# Minibinder variants against RimP

The target is ribosome maturation factor RimP from Synechococcus.

Target sequence: MTHALIPTIRNHAEAAAGSLALVVSDVAIQAHRQPLAVVVAIRRMDGGDVSIVDCEKLSHRLGVLLDEAELFAAAFTLEVSSPGLSENLVSDRDFRSFRGFPVDLHYQRQGHRSVIRGTLMGRDENVVWLNRRGRITRVARGDVLRVRLTTGEFG

Starting binder sequence: MKMKEKEVEIVLEDGSKVTMKVRRPVGKPPPPLVVRMENPKKLSEKDQKRLLEEIEELQKWIKED

Folding the sequences together gives this model.
């Protein structure tokens, strides 16, 4: 949200997305890349899973709009993405789907925020379970701030 | 945690590239998806058809897990 063209690009992206039943989650410009990259993250209006077809359709439609708008003097790259696994695990389906995967669990207890890493065992109405080196750690669901897949350390 | 990644690159009639990338843990959750277009412009009918064919193949790969 630091580039002056982001509001203009977001307006074009929202117009294109609306006609495709998609919602724009984020717009960014990565000026450090060569060529410069415009990055747009989307989700579905109906809450369903974003498909590769959704991403392609928006990429094409938005690409035409940005080309016609002549916003950049030099070549640029357009990236359209689903935020997918980079987002928090939220739904019961997420917690079932990622059972057995390493996660970072962010929680707050007695006013202190902490992070623990472990293998996701599951979640019910009251508790999130992790396996940490063979021991089960239970965190009250009311204390949990977010659960994310461990992103930078696969394996 | 096991990760799978597939990247498809298509070179269009004008020489520019479209890249489609899926990176996912092995399993069923919605994967992170990226479509990247260099110098996006209106696509020719030939390029659109070619892209759709590659999308169909990529969707098949996504469903294999």
């Amino acid at each position: 949200m630091t580039h002056a063209l982001i509001p203009t690009i977001r307006n074009h992206a929202e117009a294109a997305a609306g006609s495709l039943a998609l919602v724009v989650s984020d717009v960014a410009i990565q000026a450090h890349r060569q060529p410069l990259a415009v990055v747009v993250a989307i989700r579905r209006m109906d809450g369903g899973d974003v498909s590769i077809v959704d991403c392609e359709k928006l990429s094409h439609r938005l690409g035409v709009l940005l080309d016609e708008a002549e916003l950049f003097a030099a070549a640029f790259t357009l990236e359209v993405s689903s935020p997918g696994l980079s987002e928090n695990l939220v739904s019961d389906r997420d917690f079932r789907s990622f059972r057995g995967f390493p996660v970072d669990l962010h929680y707050q207890r007695q006013g202190h925020r902490s992070v623990i890493r472990g293998t996701l065992m599951g979640r019910d109405e009251n508790v999130v379970w992790l396996n940490r080196r063979g021991r089960i750690t239970r965190v009250a669901r009311g204390d949990v701030l977010r659960v994310r897949l461990t992103t930078g350390e696969f394996g | 945690m096991k990760m799978k990644e597939k990247e498809v690159e298509i070179v269009l009639e004008d020489g520019s590239k479209v890249t489609m990338k899926v990176r996912r843990p092995v399993g069923k959750p919605p994967p992170p998806l990226v479509v990247r277009m260099e110098n996006p412009k209106k696509l020719s009918e030939k390029d659109q058809k070619r892209l759709l064919e590659e999308i169909e193949e990529l969707q098949k790969w996504i469903k294999e897990d």

All structures and outcomes here come from computation rather than experiment.

## Variant 1

Rate Met37Ile+Pro40Ile: helps, hurts, or neutral?

Prediction: Hurts, compared with the starting binder, which is the baseline. There, Met37 on binder strand 3 rests against target Ser59 and His60 and pairs backbones with Leu78. Binder Pro40, in the following loop, meets target Gly63, Phe76 and Leu78. Isoleucine branches next to the backbone and may fit poorly, but the variant cannot be placed reliably.

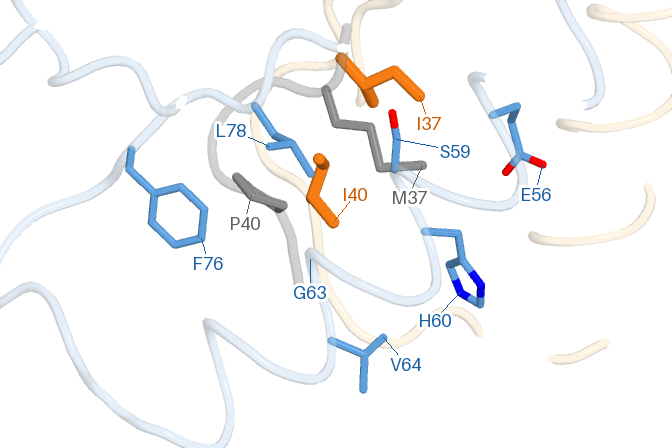
Met37Ile+Pro40Ile, with old side chains in gray, new ones in orange, and target residues including Ser59, His60 and Phe76 in blue. In every panel, a dashed line is a polar contact in that particular model; the discussion ignores those that don't recur across predictions.

## Variant 2

Does Glu38Arg+Lys42Val+Gln48Val improve binding, or is it a liability?

Prediction: It's a major liability. Binder Glu38 and Lys42 only graze the target, whereas Gln48 on the binder helix leans on target His60. Valine may be too short to do so, though an uncertain pose leaves the cause open.

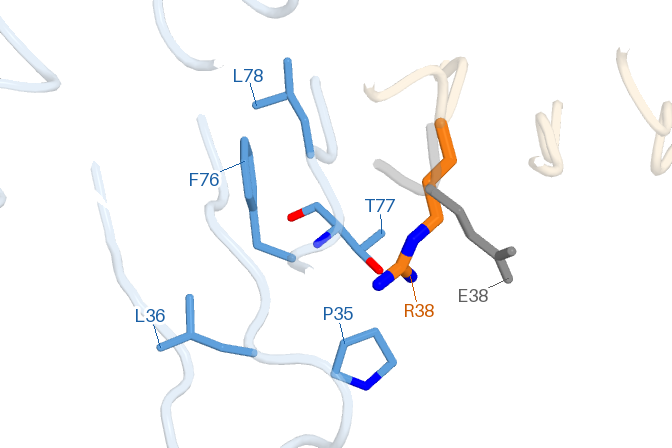
Glu38Arg overlaid on the baseline pose, with target Phe76 and Thr77.

## Variant 3

Asn39Val: keep or toss, binding-wise?

Prediction: Toss; modelled binding worsens sharply. Binder loop residue Asn39 touches target Ala75 and hydrogen-bonds to the backbone of Phe76 through both its backbone and its side chain. The variant has no dependable pose, but valine lacks the amide for that side-chain bond, a likely reason for the drop.

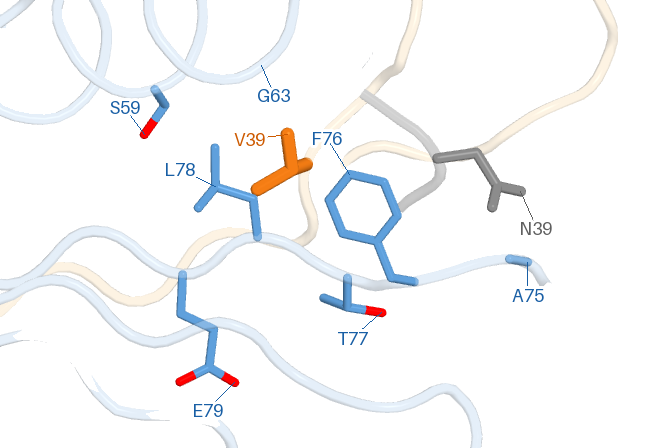
Asn39Val overlaid on the baseline pose, with target Ala75 and Phe76.

## Variant 4

In which direction does Pro25Leu+Arg36His+Asn39Trp push binding?

Prediction: Steeply downward. In the baseline, binder loop residue Pro25 contacts target Leu85 and Phe101, and Arg36 on strand 3 forms a salt bridge with target Glu79. The new contacts are uncertain, but mostly uncharged histidine probably forfeits the bridge, and the binder again loses its Asn39 amide.

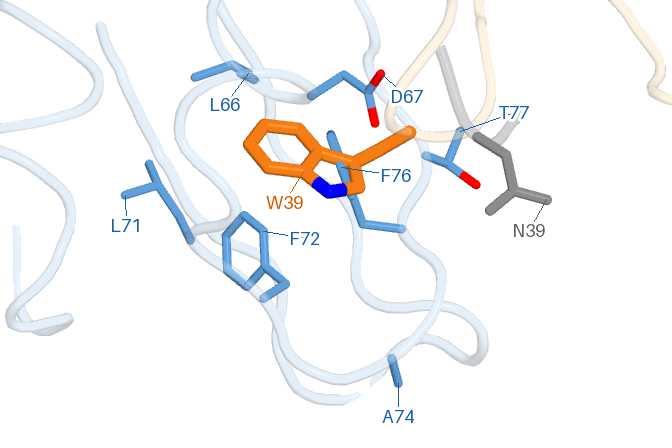
Asn39Trp overlaid on the baseline pose, with target Phe72 and Phe76.

## Variant 5

Is Met1Glu+Lys41Ile+Leu43Pro an upgrade?

Prediction: No, a severe downgrade. Binder Met1 lies against target Phe101, Pro102 and Phe154, a nonpolar patch unlikely to welcome glutamate. In the loop before the binder helix, Lys41 makes little contact, while Leu43 touches target His60 and bonds to it through the backbone. Proline could disturb that bond, though no trustworthy pose confirms it.

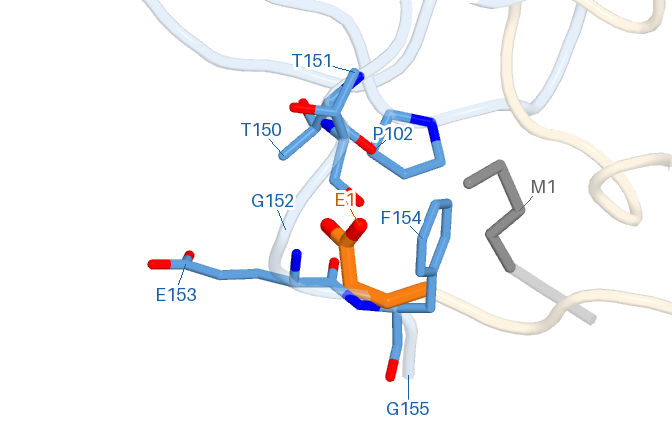
Met1Glu overlaid on the baseline pose, with target Pro102 and Phe154.

## Variant 6

Rate Val35Ala: helps, hurts, or neutral?

Prediction: Hurts. Val35 on binder strand 3 pairs backbones with target Val80 and nestles against Ile52, Cys55 and Glu56 on the target helix. The variant's placement is unclear, but the smaller alanine probably leaves this space underfilled.

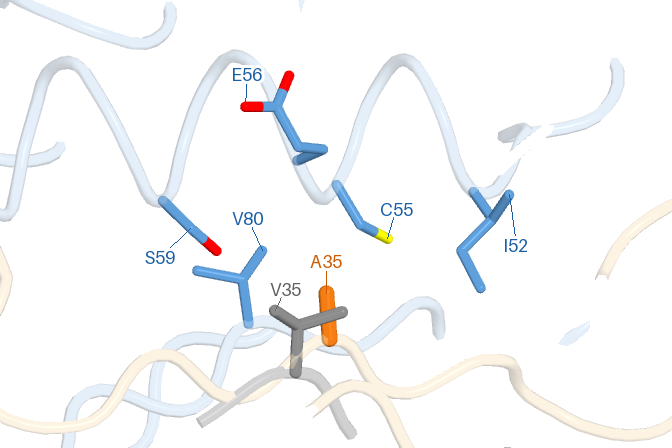
Val35Ala with target Ile52, Cys55, Glu56 and Val80.

## Variant 7

Does Met37Gln+Lys42Ala improve binding, or is it a liability?

Prediction: It's a liability. Binder Lys42 is peripheral, so suspicion falls on position 37, where polar glutamine may replace methionine's packing against target Ser59 and His60 poorly. The modelled complex is too uncertain to check.

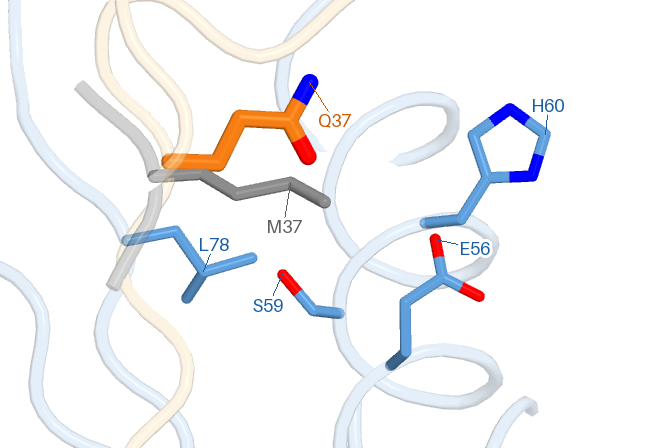
Met37Gln with target Ser59, His60 and Leu78.

## Variant 8

Leu58Met+Gln59Met: keep or toss, binding-wise?

Prediction: Toss; computed binding worsens. Both original residues sit on the binder helix and contact target Ile52. Flexible methionines might cover it less snugly, but no reliable pose emerges.

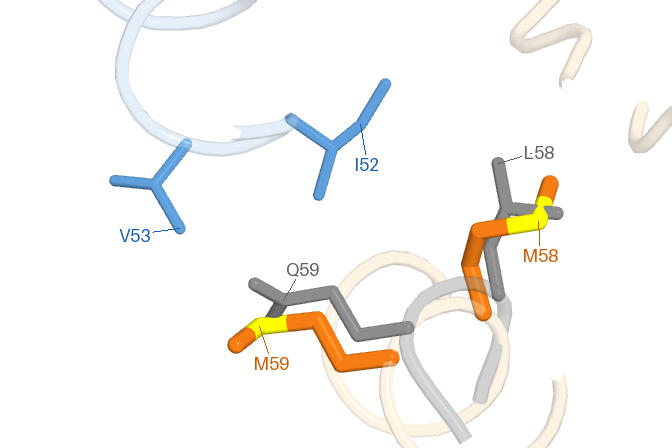
Leu58Met+Gln59Met with target Ile52 and Val53.

## Variant 9

In which direction does Leu33Ala+Ile55Ala push binding?

Prediction: Strongly upward, and this becomes the baseline. On binder strand 3, Leu33 contacts target Val50, Ser51, Cys55 and Ser82. Alanine instead meets target Ile52, keeping the backbone pairing with Ser82 and adding hydrogen bonding to it. On the binder helix, Ile55 reaches only target Glu56, while alanine also reaches Ile52 and Val53.

Binder Met20, Val22 and Val34 gain contacts too, although some with target His60 are lost. Smaller side chains seem to let the binder settle closer around target Ile52, but neither mutation can be credited alone.

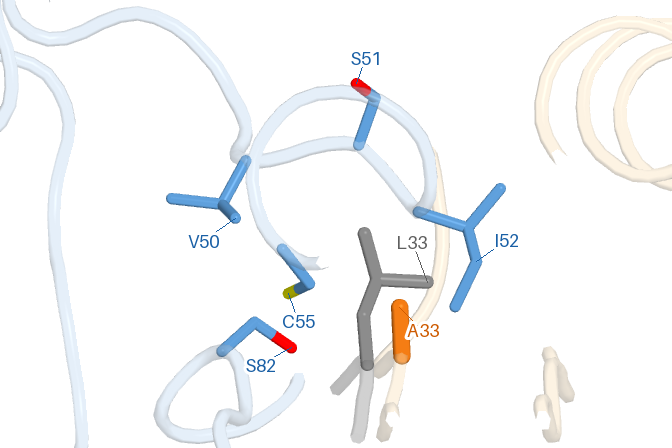
Leu33Ala with target Val50, Ile52, Cys55 and Ser82.

## Variant 10

Is Met20Ile+Pro40Val+Gln48His an upgrade?

Prediction: No, a large downgrade. Binder Val40 gains a backbone bond to target Phe76, and binder His48 hydrogen-bonds to target Glu56 and His60. However, position 20 on strand 2 largely lets go of target Ile52 and Glu56, binder Val35 loses both, and binder Met37 leaves target Ser59. Lost packing apparently outweighs the new bonds.

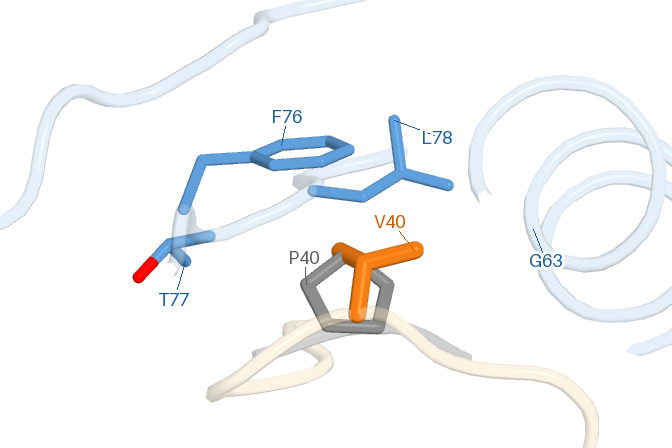
Pro40Val with target Gly63, Phe76 and Leu78, the old binder overlaid on the new pose.

## Variant 11

Rate Pro32Glu: helps, hurts, or neutral?

Prediction: Helps, and the mutation is carried forward. At the start of binder strand 3, proline touches target Gly84 and Leu85, while glutamate keeps only Leu85. The contacts do not explain the gain; removing proline may let the strand adopt a better shape.

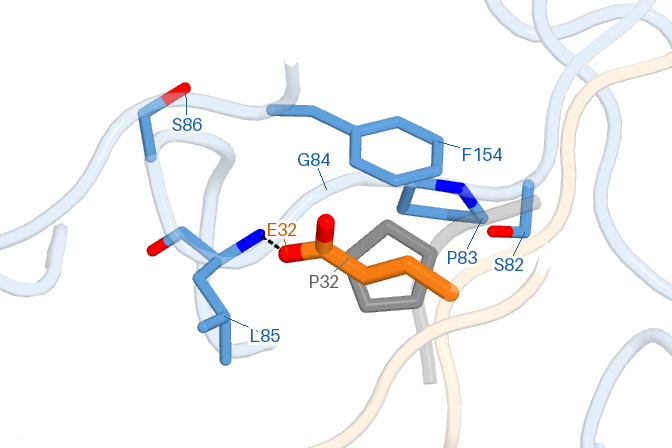
Pro32Glu with target Gly84 and Leu85.

## Variant 12

Does Pro30Gly+Met37Leu+Glu56Lys improve binding, or is it a liability?

Prediction: Neither; it's about neutral, so the baseline stays. Binder Leu37 preserves the packing on target Ser59 and the backbone bond to Leu78, suggesting that leucine can stand in for methionine. Binder Gly30 loosens contact with target Asp49, while binder position 56 only skims target Val53 with either charge.

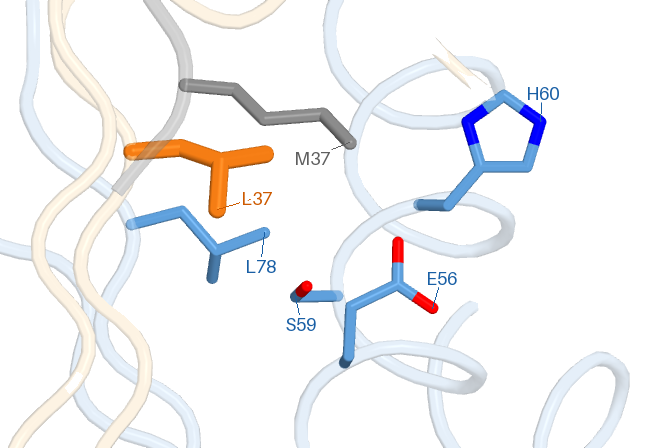
Met37Leu with target Ser59 and Leu78.

## Variant 13

Val34Ile+Val35Ala: keep or toss, binding-wise?

Prediction: Toss; expected binding worsens greatly. The binder shifts, and both strand 3 positions lose stable contact, including position 34's with target Ser81 and position 35's with the target helix and Val80. Val35Ala also hurts alone in variant 6, so it probably contributes.

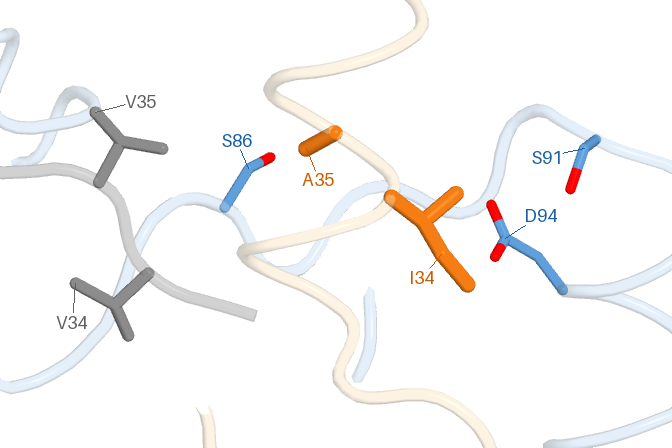
Val34Ile+Val35Ala with target Ser86, Ser91 and Asp94, the old binder overlaid on the new pose.

## Variant 14

In which direction does Lys21Arg+Lys28Phe+Gln59His push binding?

Prediction: Upward, and all three join the baseline. On the binder helix, His59 keeps contact with target Ser51 and gains Val53, giving up glutamine's packing and hydrogen bond with Ile52. Binder positions 21 and 28 make little or no contact before or after. The histidine ring is thus a plausible contributor, though untested alone.

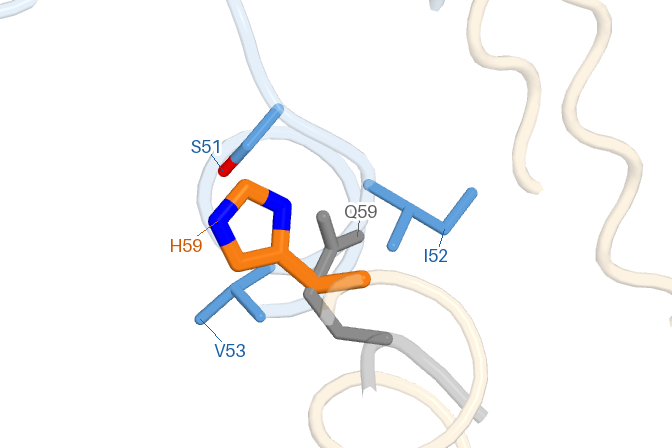
Gln59His with target Ser51, Ile52 and Val53.

## Variant 15

Is Ala33Trp+Met37His+Leu52Tyr an upgrade?

Prediction: No, a steep downgrade. Binder Trp33 adds contacts with target Val50 and Ser51, binder His37 trades packing on target Ser59 for a hydrogen bond, and Tyr52 on the binder helix reaches target Val53. Yet the pose moves, separating binder Val22 from target Ile52 and breaking binder Asn39's side-chain bond. Bulk at position 33 may undo the close fit.

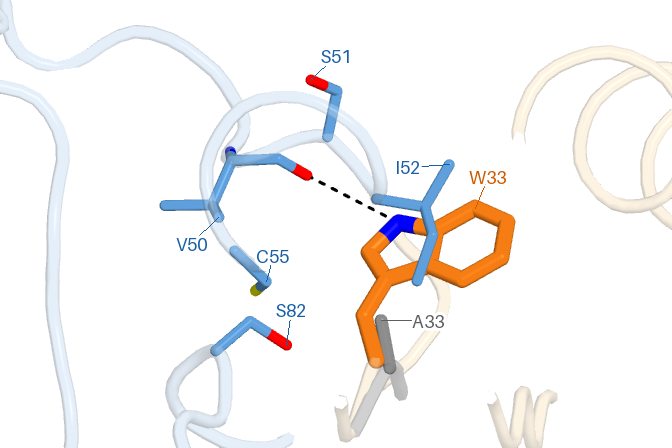
Ala33Trp with target Val50, Ile52 and Ser82, the old binder overlaid on the new pose.

## Variant 16

Rate Arg21Glu+Val34Leu+Ala55Arg: helps, hurts, or neutral?

Prediction: Hurts. Binder Glu21 remains marginal, and Leu34 keeps valine's partners. Binder Arg55 gains a salt bridge with target Glu56, but loses target Ile52 and approaches positively charged Lys57 as the pose shifts. Crowding and repulsion may cost more than the bridge returns.

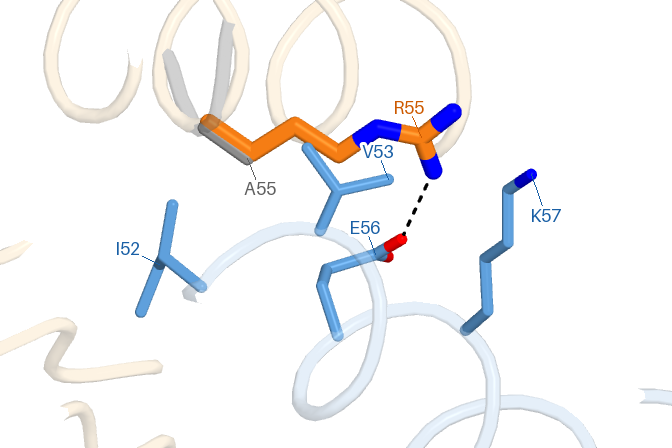
Ala55Arg with target Ile52, Glu56 and Lys57, the old binder overlaid on the new pose.

## Variant 17

Does Pro30Asn improve binding, or is it a liability?

Prediction: Neither; it's roughly neutral and is not carried forward. Either residue in this binder loop rests on target Asp49, and a new hydrogen bond from binder Glu32 to the backbone of target Leu85 brings no clear benefit.

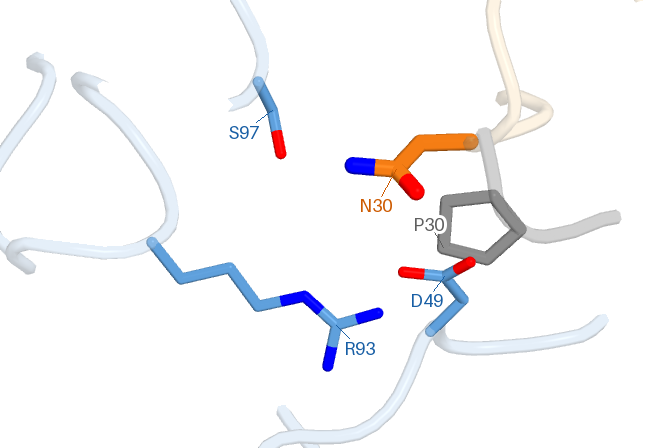
Pro30Asn with target Asp49, Arg93 and Ser97.

## What RimP wants from a binder

The best design is variant 14, predicted to bind far better than the start. It carries Lys21Arg+Lys28Phe+Pro32Glu+Leu33Ala+Ile55Ala+Gln59His.

Final sequence: MKMKEKEVEIVLEDGSKVTMRVRRPVGFPPPEAVVRMENPKKLSEKDQKRLLEEAEELHKWIKED

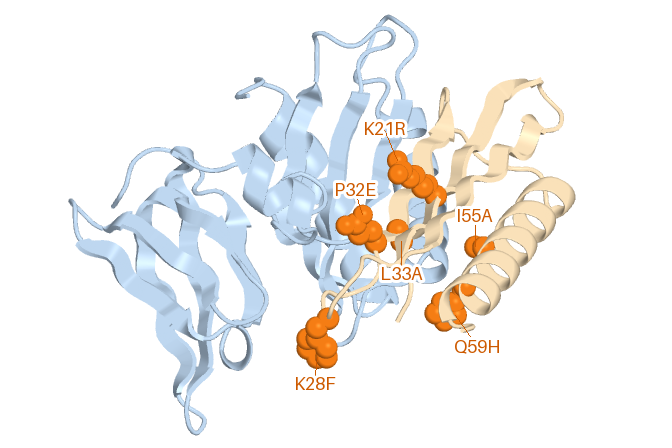
The final complex, with the target pale blue, the binder pale orange, and side chains that differ from the start as orange spheres.

The predictions favor a binder whose strand 3 and following loop pair backbones with target Ser82, Val80, Leu78 and Phe76, through binder positions 33, 35, 37 and 39. Single mutations support valine at 35 for packing, asparagine at 39 for hydrogen bonding, and glutamate over proline at 32. Position 30 appears tolerant.

Less certainly, combined mutations favor small residues at binder positions 33 and 55 beside target Ile52, methionine or leucine at 37, and histidine at 59. They also suggest retaining binder Met20, Pro40, Leu43 and Gln48, along with Arg36 opposite target Glu79.

The predictions disfavor shrinking binder Val35, removing the Asn39 amide and, probably, placing bulk at 33 or 55 or a polar residue at 37. New hydrogen bonds and salt bridges do not appear to repay lost packing around target Ile52.